# Mutating a minibinder against a Gammaproteobacteria oxidoreductase

The target was an oxidoreductase from a Gammaproteobacteria bacterium.

Target sequence: MSRIILDGAITESTWTTVEAGADHSAANVLVTIDDYAADPGLQGRKDAGVWVAADDDIDRLQAHVGSLELIALHFPAFTDGRALSHATTLRMRMGYTGELRAIGDVRRDQIEHMLRCGINAFELPEGADVDAALDGLKEFSHSYQTSTNTPEPLFRKRS

Starting binder: SEEDKEIIKKLDELLDELEELMEELDEEITEELLEEAKEVFEEYVKYLEKLPEDSENEREYMRLYQHGQFLYYMYKNMYNEWKRKNQ

A model of the two together, with the target as the first chain:
Amino acid sequence: MSRIILDGAITESTWTTVEAGADHSAANVLVTIDDYAADPGLQGRKDAGVWVAADDDIDRLQAHVGSLELIALHFPAFTDGRALSHATTLRMRMGYTGELRAIGDVRRDQIEHMLRCGINAFELPEGADVDAALDGLKEFSHSYQTSTNTPEPLFRKRS
Amino acid sequence: SEEDKEIIKKLDELLDELEELMEELDEEITEELLEEAKEVFEEYVKYLEKLPEDSENEREYMRLYQHGQFLYYMYKNMYNEWKRKNQ
């Protein structure tokens, strides 16, 4: 059981990731895309979801986004941007409306950017101060709502 | 096009360089590393502006833009921390 940030609040989570080919009969399990796609039994469960490696092909989830309620996106390193691309593809191109959870090397000072990409849940690494991370996020949300506090991007966003 | 592919390849190389610099800055923030990262970001922006904003490049452009912005916000936080400590 772990404490995560979900939709701006600290929540206890019992979801666990399992490796490819591992037993996935337990409740609240996150499986690989391969295992999910191969097992109709998993596709019928609301207590089964998918975790996505950074180098996974996100297009393989297109057929399943309507039935999934939790997709976890793995950040293998805090500098890796591939999971951000997965998030925006899921939200903007595939219309996924369920929970998008950042897992792996998730740093508190990057959560605000992850939110902008459509990620709404954050599982910080073991030992992280989740309360401090949430407090920092609330301060950003308040400041961000004013135009004078919006950080200027280095380059223009394509409209 | 072949030109677009070369621009994308260059942008990926600059992103790799930025990732390495962010990792070094994460260990220790120094003025030298901050200036080096700034120069690489400036080059990255220059090349990103060269990539045509058309339907052929849209997915690559969004990937590159989002990754660059992610690293840039990290850089900005580190720069502000350094500036606050060295005033």

All structures and binding effects below were computed, not measured.

## Variant 1: Glu58→Leu, Tyr61→Arg, Phe70→Gln

On binder helix 3, Glu58 had no steady contact, Tyr61 lay against target Arg158, and Phe70 nestled among target Thr79, Asp80, Leu84, Gln110, His113 and Met114. Set against the starting design, the variant showed far inferior predicted binding. It could not be placed reliably on the target. Polar glutamine may have suited the partly hydrophobic Phe70 pocket poorly, though the other mutations could have contributed.

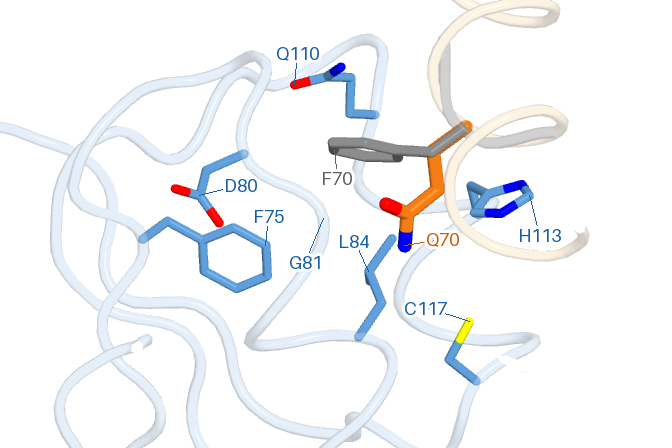
Phe70→Gln laid onto the earlier pose near target Leu84, Gln110 and His113, with the old side chain gray, the new one orange and target residues blue. Dashes in these pictures mark polar contacts in a single prediction; the text follows the consensus of the predictions, so the two can differ.

## Variant 2: Glu19→Gln

Glu19, on binder helix 1, rested against target Thr79. Under this mutation, predicted affinity went up, and the variant became the incumbent. Gln19 kept that contact, while binder Glu23 gained a hydrogen bond to Thr79 and binder Phe70 reached target Gly81. Removing a negative charge near target Asp80 may have helped the helix settle.

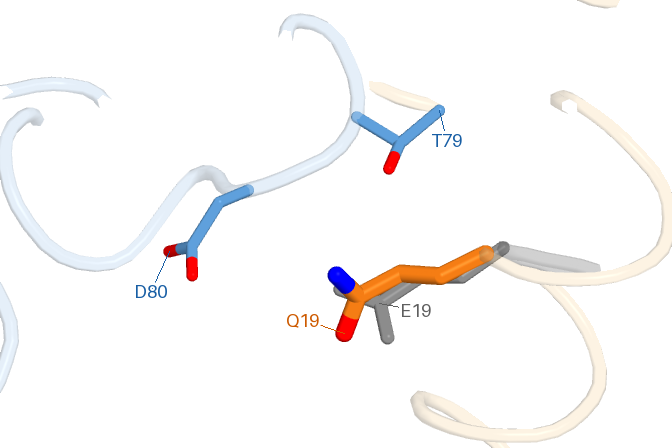
Glu19→Gln beside target Thr79 and Asp80.

## Variant 3: Glu23→Thr, Arg63→Leu

Binder Glu23 touched target Phe78 and hydrogen-bonded to Thr79, while Arg63 on helix 3 only grazed target Ser85. The variant was expected to bind far less avidly than the incumbent. Leu63 met Ser85, but the shorter Thr23 hardly reached its partners, and binder Met74 lost target Thr79. A looser hold on this target loop probably outweighed new hydrogen bonds from the binder backbone to target Arg158.

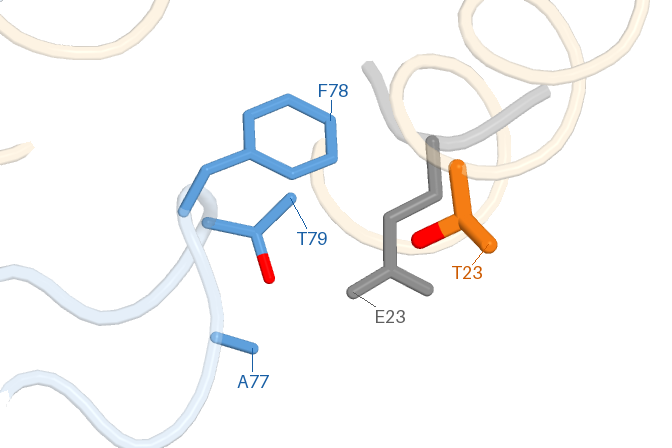
Glu23→Thr near target Ala77, Phe78 and Thr79.

## Variant 4: Glu53→Gln, Arg59→Glu, Tyr73→Glu

Glu53, in a binder loop, formed a salt bridge with target Arg158. On helix 3, Arg59 paired with target Asp59 but sat near the like-charged Arg93, and Tyr73 touched target His113 and Pro151. Together, the mutations neither helped nor hurt predicted binding, and the incumbent stayed. Gln53 lost its partner, Glu59 paired with Arg93, and Glu73 bonded to His113 and target Arg116. The gains and losses may have cancelled.

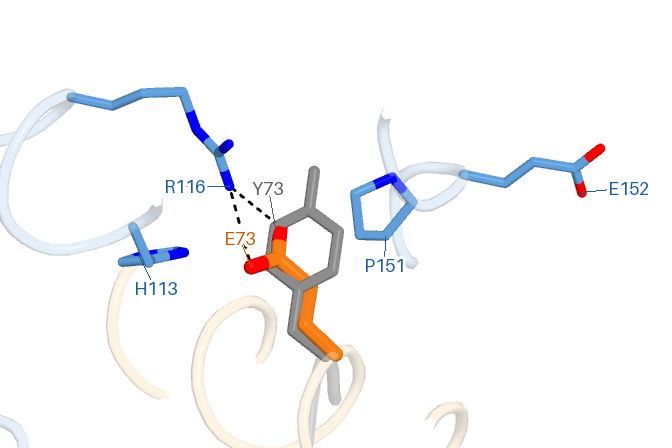
Tyr73→Glu near target His113, Arg116 and Pro151.

## Variant 5: Asp26→Phe, Arg59→Trp, Phe70→Thr

Asp26, on binder helix 1, touched target Phe78 and paired with Arg107. Binder Arg59 paired with target Asp59, and Phe70 filled its pocket. The variant was predicted to bind far worse. No dependable complex emerged, plausibly because the mutations removed charge pairing and left a small threonine where a ring had been.

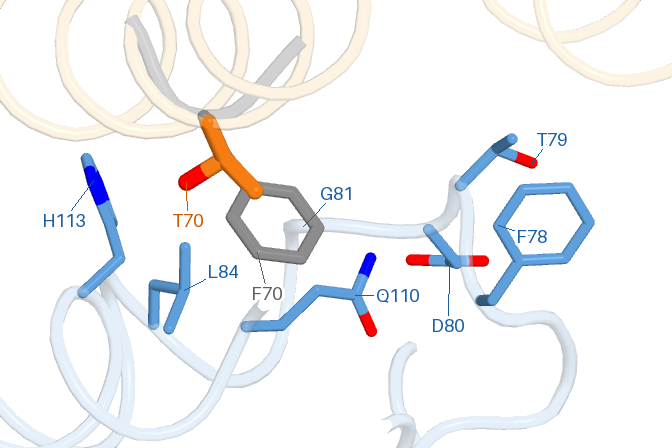
Phe70→Thr laid onto the earlier pose near target Thr79, Leu84 and His113.

## Variant 6: Phe41→Leu, Phe70→His, Leu71→Ala

Phe41, on binder helix 2, brushed target Leu154, while binder Phe70 and Leu71 both lay against target Thr79. Compared with the incumbent, modelled binding was far inferior. The binding mode was uncertain. Histidine kept a ring but made it polar, and alanine removed neighbouring bulk, so hydrophobic packing may have suffered.

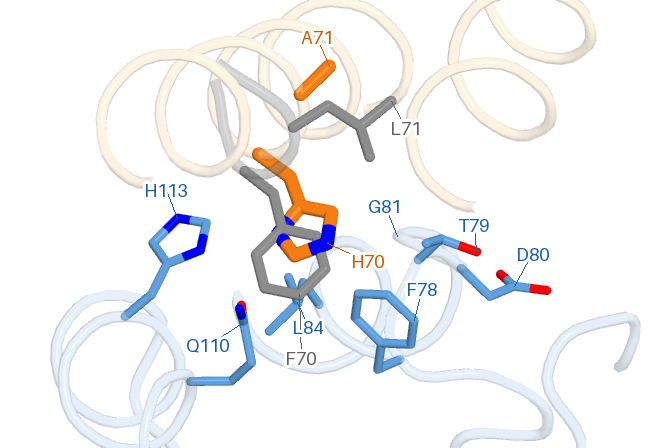
Phe70→His and Leu71→Ala near target Phe78, Thr79 and Leu84.

## Variant 7: Leu48→Trp, Leu71→His, Met74→Phe

Leu48, on binder helix 2, touched target Phe155. Binder Leu71 met target Thr79, and Met74 covered both Phe78 and Thr79. Under these mutations, computed affinity fell sharply. No trustworthy pose was found. Rigid rings may have crowded spaces that fitted aliphatic side chains.

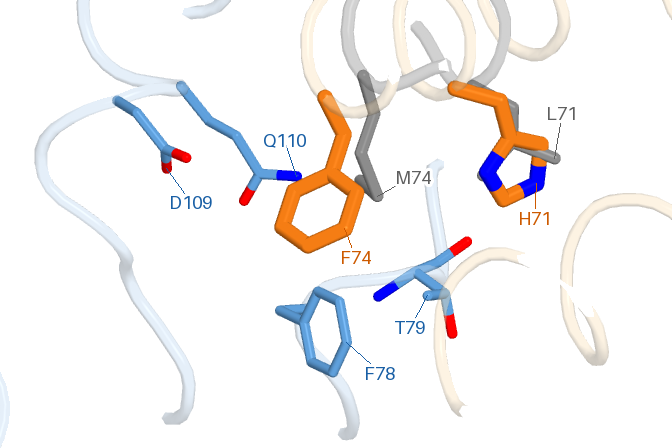
Met74→Phe and Leu71→His near target Phe78, Thr79 and Gln110.

## Variant 8: Gln66→His

Gln66, on binder helix 3, lay against target Thr88 and hydrogen-bonded to it. The histidine variant was expected to bind much less avidly than the incumbent. His66 touched Thr88 and target Cys117 without that bond, and binder Phe70 gained target Met114. The missing bond may have mattered in this setting, but the contacts hardly explained so large a drop.

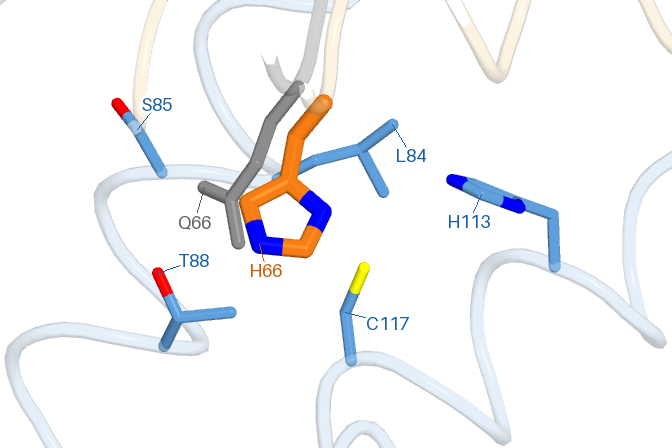
Gln66→His near target Leu84, Thr88 and Cys117.

## Variant 9: Met62→Asn, Tyr72→Glu

On binder helix 3, Met62 rested on target Thr88 and Tyr72 on target Leu154. The pair of mutations helped predicted binding, making this the new incumbent. Asn62 hydrogen-bonded to the target's Ser85 backbone and to Thr88 and Thr89, while Glu72 had no steady contact and binder Gln66 lost its bond to Thr88. A small amide probably suited this hydroxyl-rich target helix better than methionine, although neither mutation was tested alone.

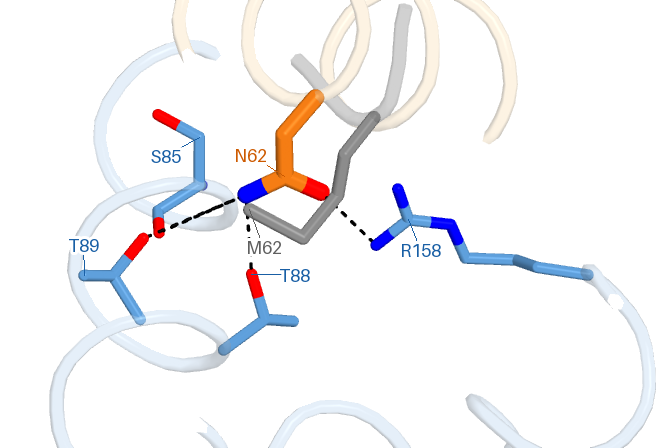
Met62→Asn beside target Ser85, Thr88 and Thr89.

## Variant 10: Gln66→Asn, His67→Ser

Binder Gln66 now touched target Leu84, Ser85 and Thr88. Its neighbour His67 lay along target Asp80, Gly81 and Arg82, hydrogen-bonding to the Gly81 backbone. The variant bound worse in the prediction. Both replacements only skimmed the target, and binder Gln19 and Glu23 lost hydrogen bonds to target Thr79. The new side chains were probably too short to span the gap.

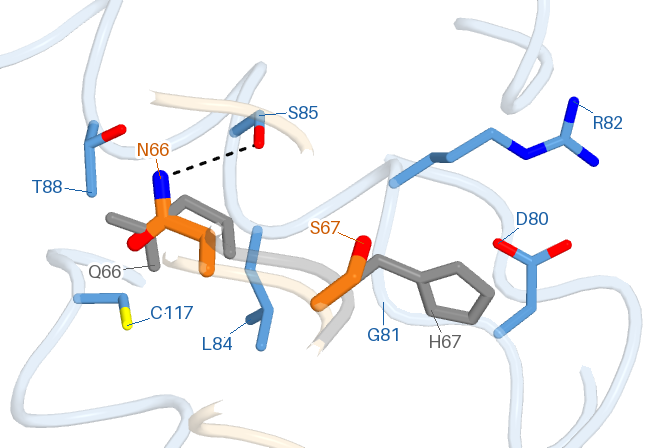
Gln66→Asn and His67→Ser near target Gly81, Arg82, Leu84 and Thr88.

## Variant 11: Gln19→Leu, Phe70→Leu, Met74→Gln

Binder Gln19 hydrogen-bonded to target Thr79, Phe70 occupied the adjoining pocket, and Met74 covered target Phe78 and Thr79. Against the incumbent, predicted binding proved far inferior. The model gave no reliable arrangement. Leucine could not make the amide's hydrogen bonds at 19 and may have underfilled the pocket at 70, while Gln74 made a hydrophobic contact polar.

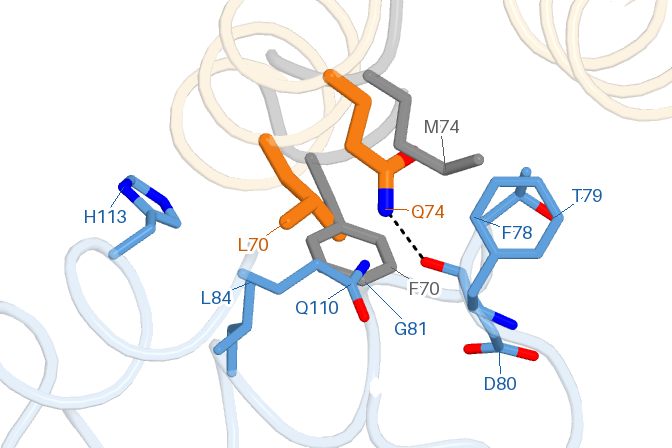
Phe70→Leu and Met74→Gln near target Phe78, Thr79 and Leu84.

## Variant 12: Gln69→Asn, Phe70→Met, Leu71→Ala

On binder helix 3, Gln69 grazed target His113, Phe70 sat in its pocket, and Leu71 touched target Thr79. With these mutations, expected affinity dropped steeply. The complex was again poorly defined. Flexible methionine may have been a poor substitute for a flat ring, though the loss of Leu71 could also have been responsible.

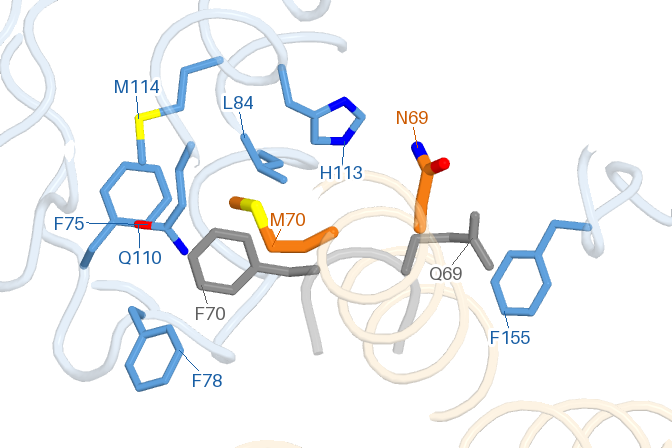
Phe70→Met and Gln69→Asn near target Leu84, His113 and Met114.

## Variant 13: Glu23→Asn, Gln66→Phe, Tyr73→Leu

Binder Glu23 contacted target Phe78 and Thr79, and Gln66 lay against target Leu84, Ser85 and Thr88. Binder Tyr73 touched target His113 and hydrogen-bonded to the Asp109 backbone. The variant was predicted to bind far less avidly than the incumbent. Its position on the target was unresolved. Shortening residue 23 and removing polar groups at 66 and 73 were all plausible causes.

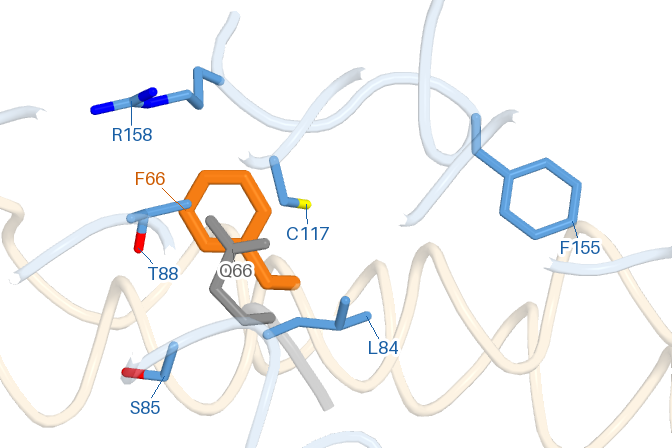
Gln66→Phe near target Leu84, Ser85, Thr88 and Cys117.

## Variant 14: Gln66→His, His67→Gln, Gln69→Ala

Binder Gln66 touched target Leu84, Ser85 and Thr88, His67 lay along target Asp80 to Arg82, and Gln69 brushed target His113. This combination helped computed binding and replaced the incumbent. His66 kept the glutamine's contacts and added a hydrogen bond to Thr88. Gln67 stayed on Gly81 and Arg82, Ala69 met target Phe155, and binder Asn62 gained a bond to Ser85, although helix 1 loosened at target Thr79.

The same histidine had fared badly in variant 8, where it made no bond to Thr88. Its changed neighbours may have let it sit differently, but no single mutation could be credited.

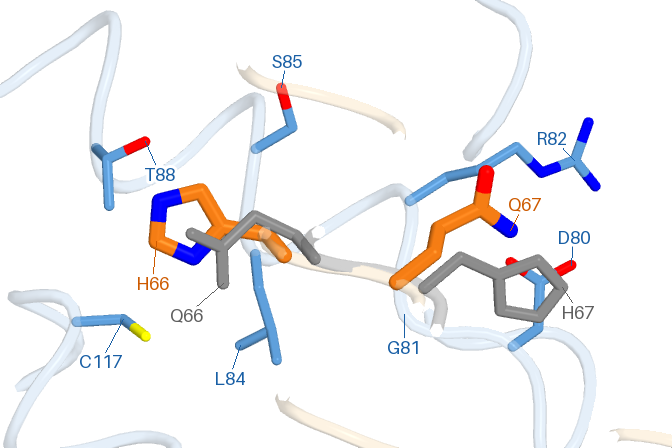
Gln66→His and His67→Gln near target Gly81, Arg82, Ser85 and Thr88.

## Variant 15: Tyr44→Lys, Phe70→Ile

Tyr44, on binder helix 2, had no steady target contact, whereas Phe70 still filled the pocket by target Leu84, His113 and Met114. The variant bound far worse in the model. No convincing pose was obtained. Branched isoleucine probably fitted the pocket poorly, though Lys44 might also have disturbed the binder's fold.

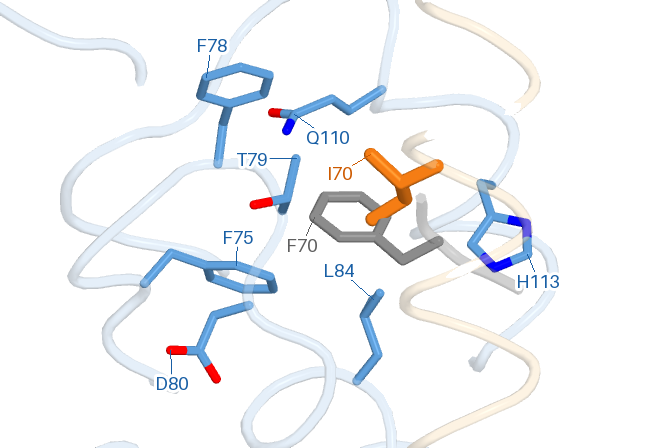
Phe70→Ile near target Leu84, Gln110 and His113.

## Variant 16: Glu53→Lys, Gly68→Tyr, Glu72→Tyr

Binder Glu53 now paired with target Lys157, and Gly68 on helix 3 grazed target Phe155. Binder Glu72 had come to touch target Leu154 and Phe155, hydrogen-bonding to the Leu154 backbone. Beside the incumbent, this variant's predicted binding was far inferior. Lys53 lost the salt bridge, both tyrosines made only glancing contact, and binder Asn62 and Phe70 lost target Thr89 and His113, respectively. Earlier designs had accommodated Tyr72, so charge reversal at 53 or bulk at 68 seemed likelier causes.

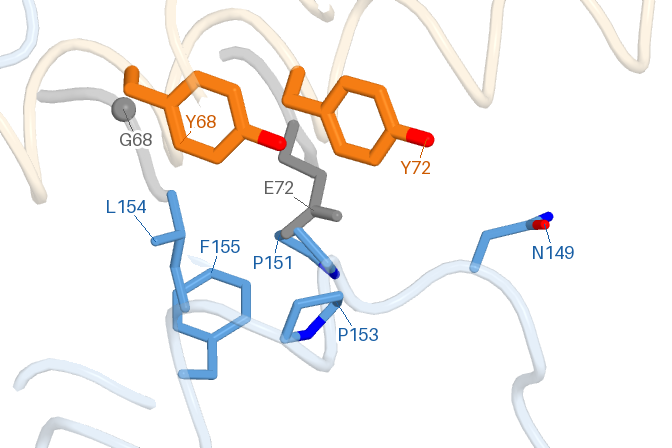
Glu72→Tyr and Gly68→Tyr near target Pro151, Leu154 and Phe155.

## The final design

Variant 14 was the best overall, with a confidently modelled interface and far better predicted binding than the start. It carried Glu19→Gln, Met62→Asn, Gln66→His, His67→Gln, Gln69→Ala and Tyr72→Glu.

Final binder: SEEDKEIIKKLDELLDELQELMEELDEEITEELLEEAKEVFEEYVKYLEKLPEDSENEREYNRLYHQGAFLEYMYKNMYNEWKRKNQ

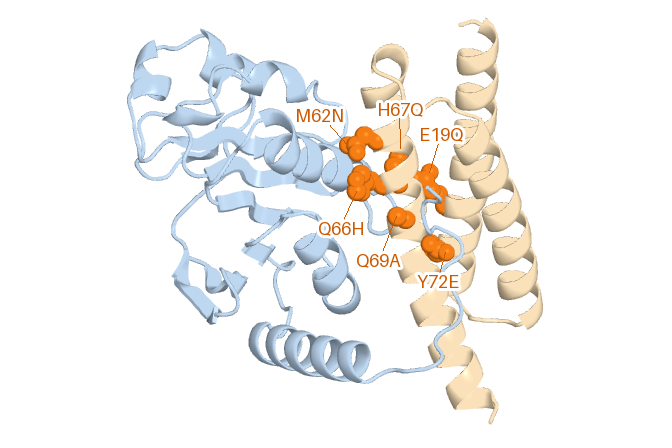
The final complex, with the target pale blue, the binder pale orange and side chains that differ from the start as orange spheres.

## What the predictions favored

Binder helix 3 carried most of the interface. The predictions favored phenylalanine at 70, in the pocket by target Leu84, His113 and Met114. Every variant replacing it lost a reliable pose, although each carried other mutations too. Around target Phe78 and Thr79, they favored aliphatic Leu71 and Met74, neutral Gln19 and long Glu23, with Asp26 pairing with target Arg107.

Target Ser85, Thr88 and Thr89 suited a small hydrogen-bonding side chain such as binder Asn62. Positions 66 and 67 appeared to need polar residues with reach, and His66 was favored only alongside its changed neighbours. Binder Val45, Leu48, Tyr65, Ala69 and Glu72 enclosed target Phe155, while the peripheral salt bridges seemed partly exchangeable.

The predictions argued against replacing Phe70, shortening residues 23, 66 and 67, and introducing bulky rings at 48, 68, 71 or 74, with the caution that these changes were seen only in combinations.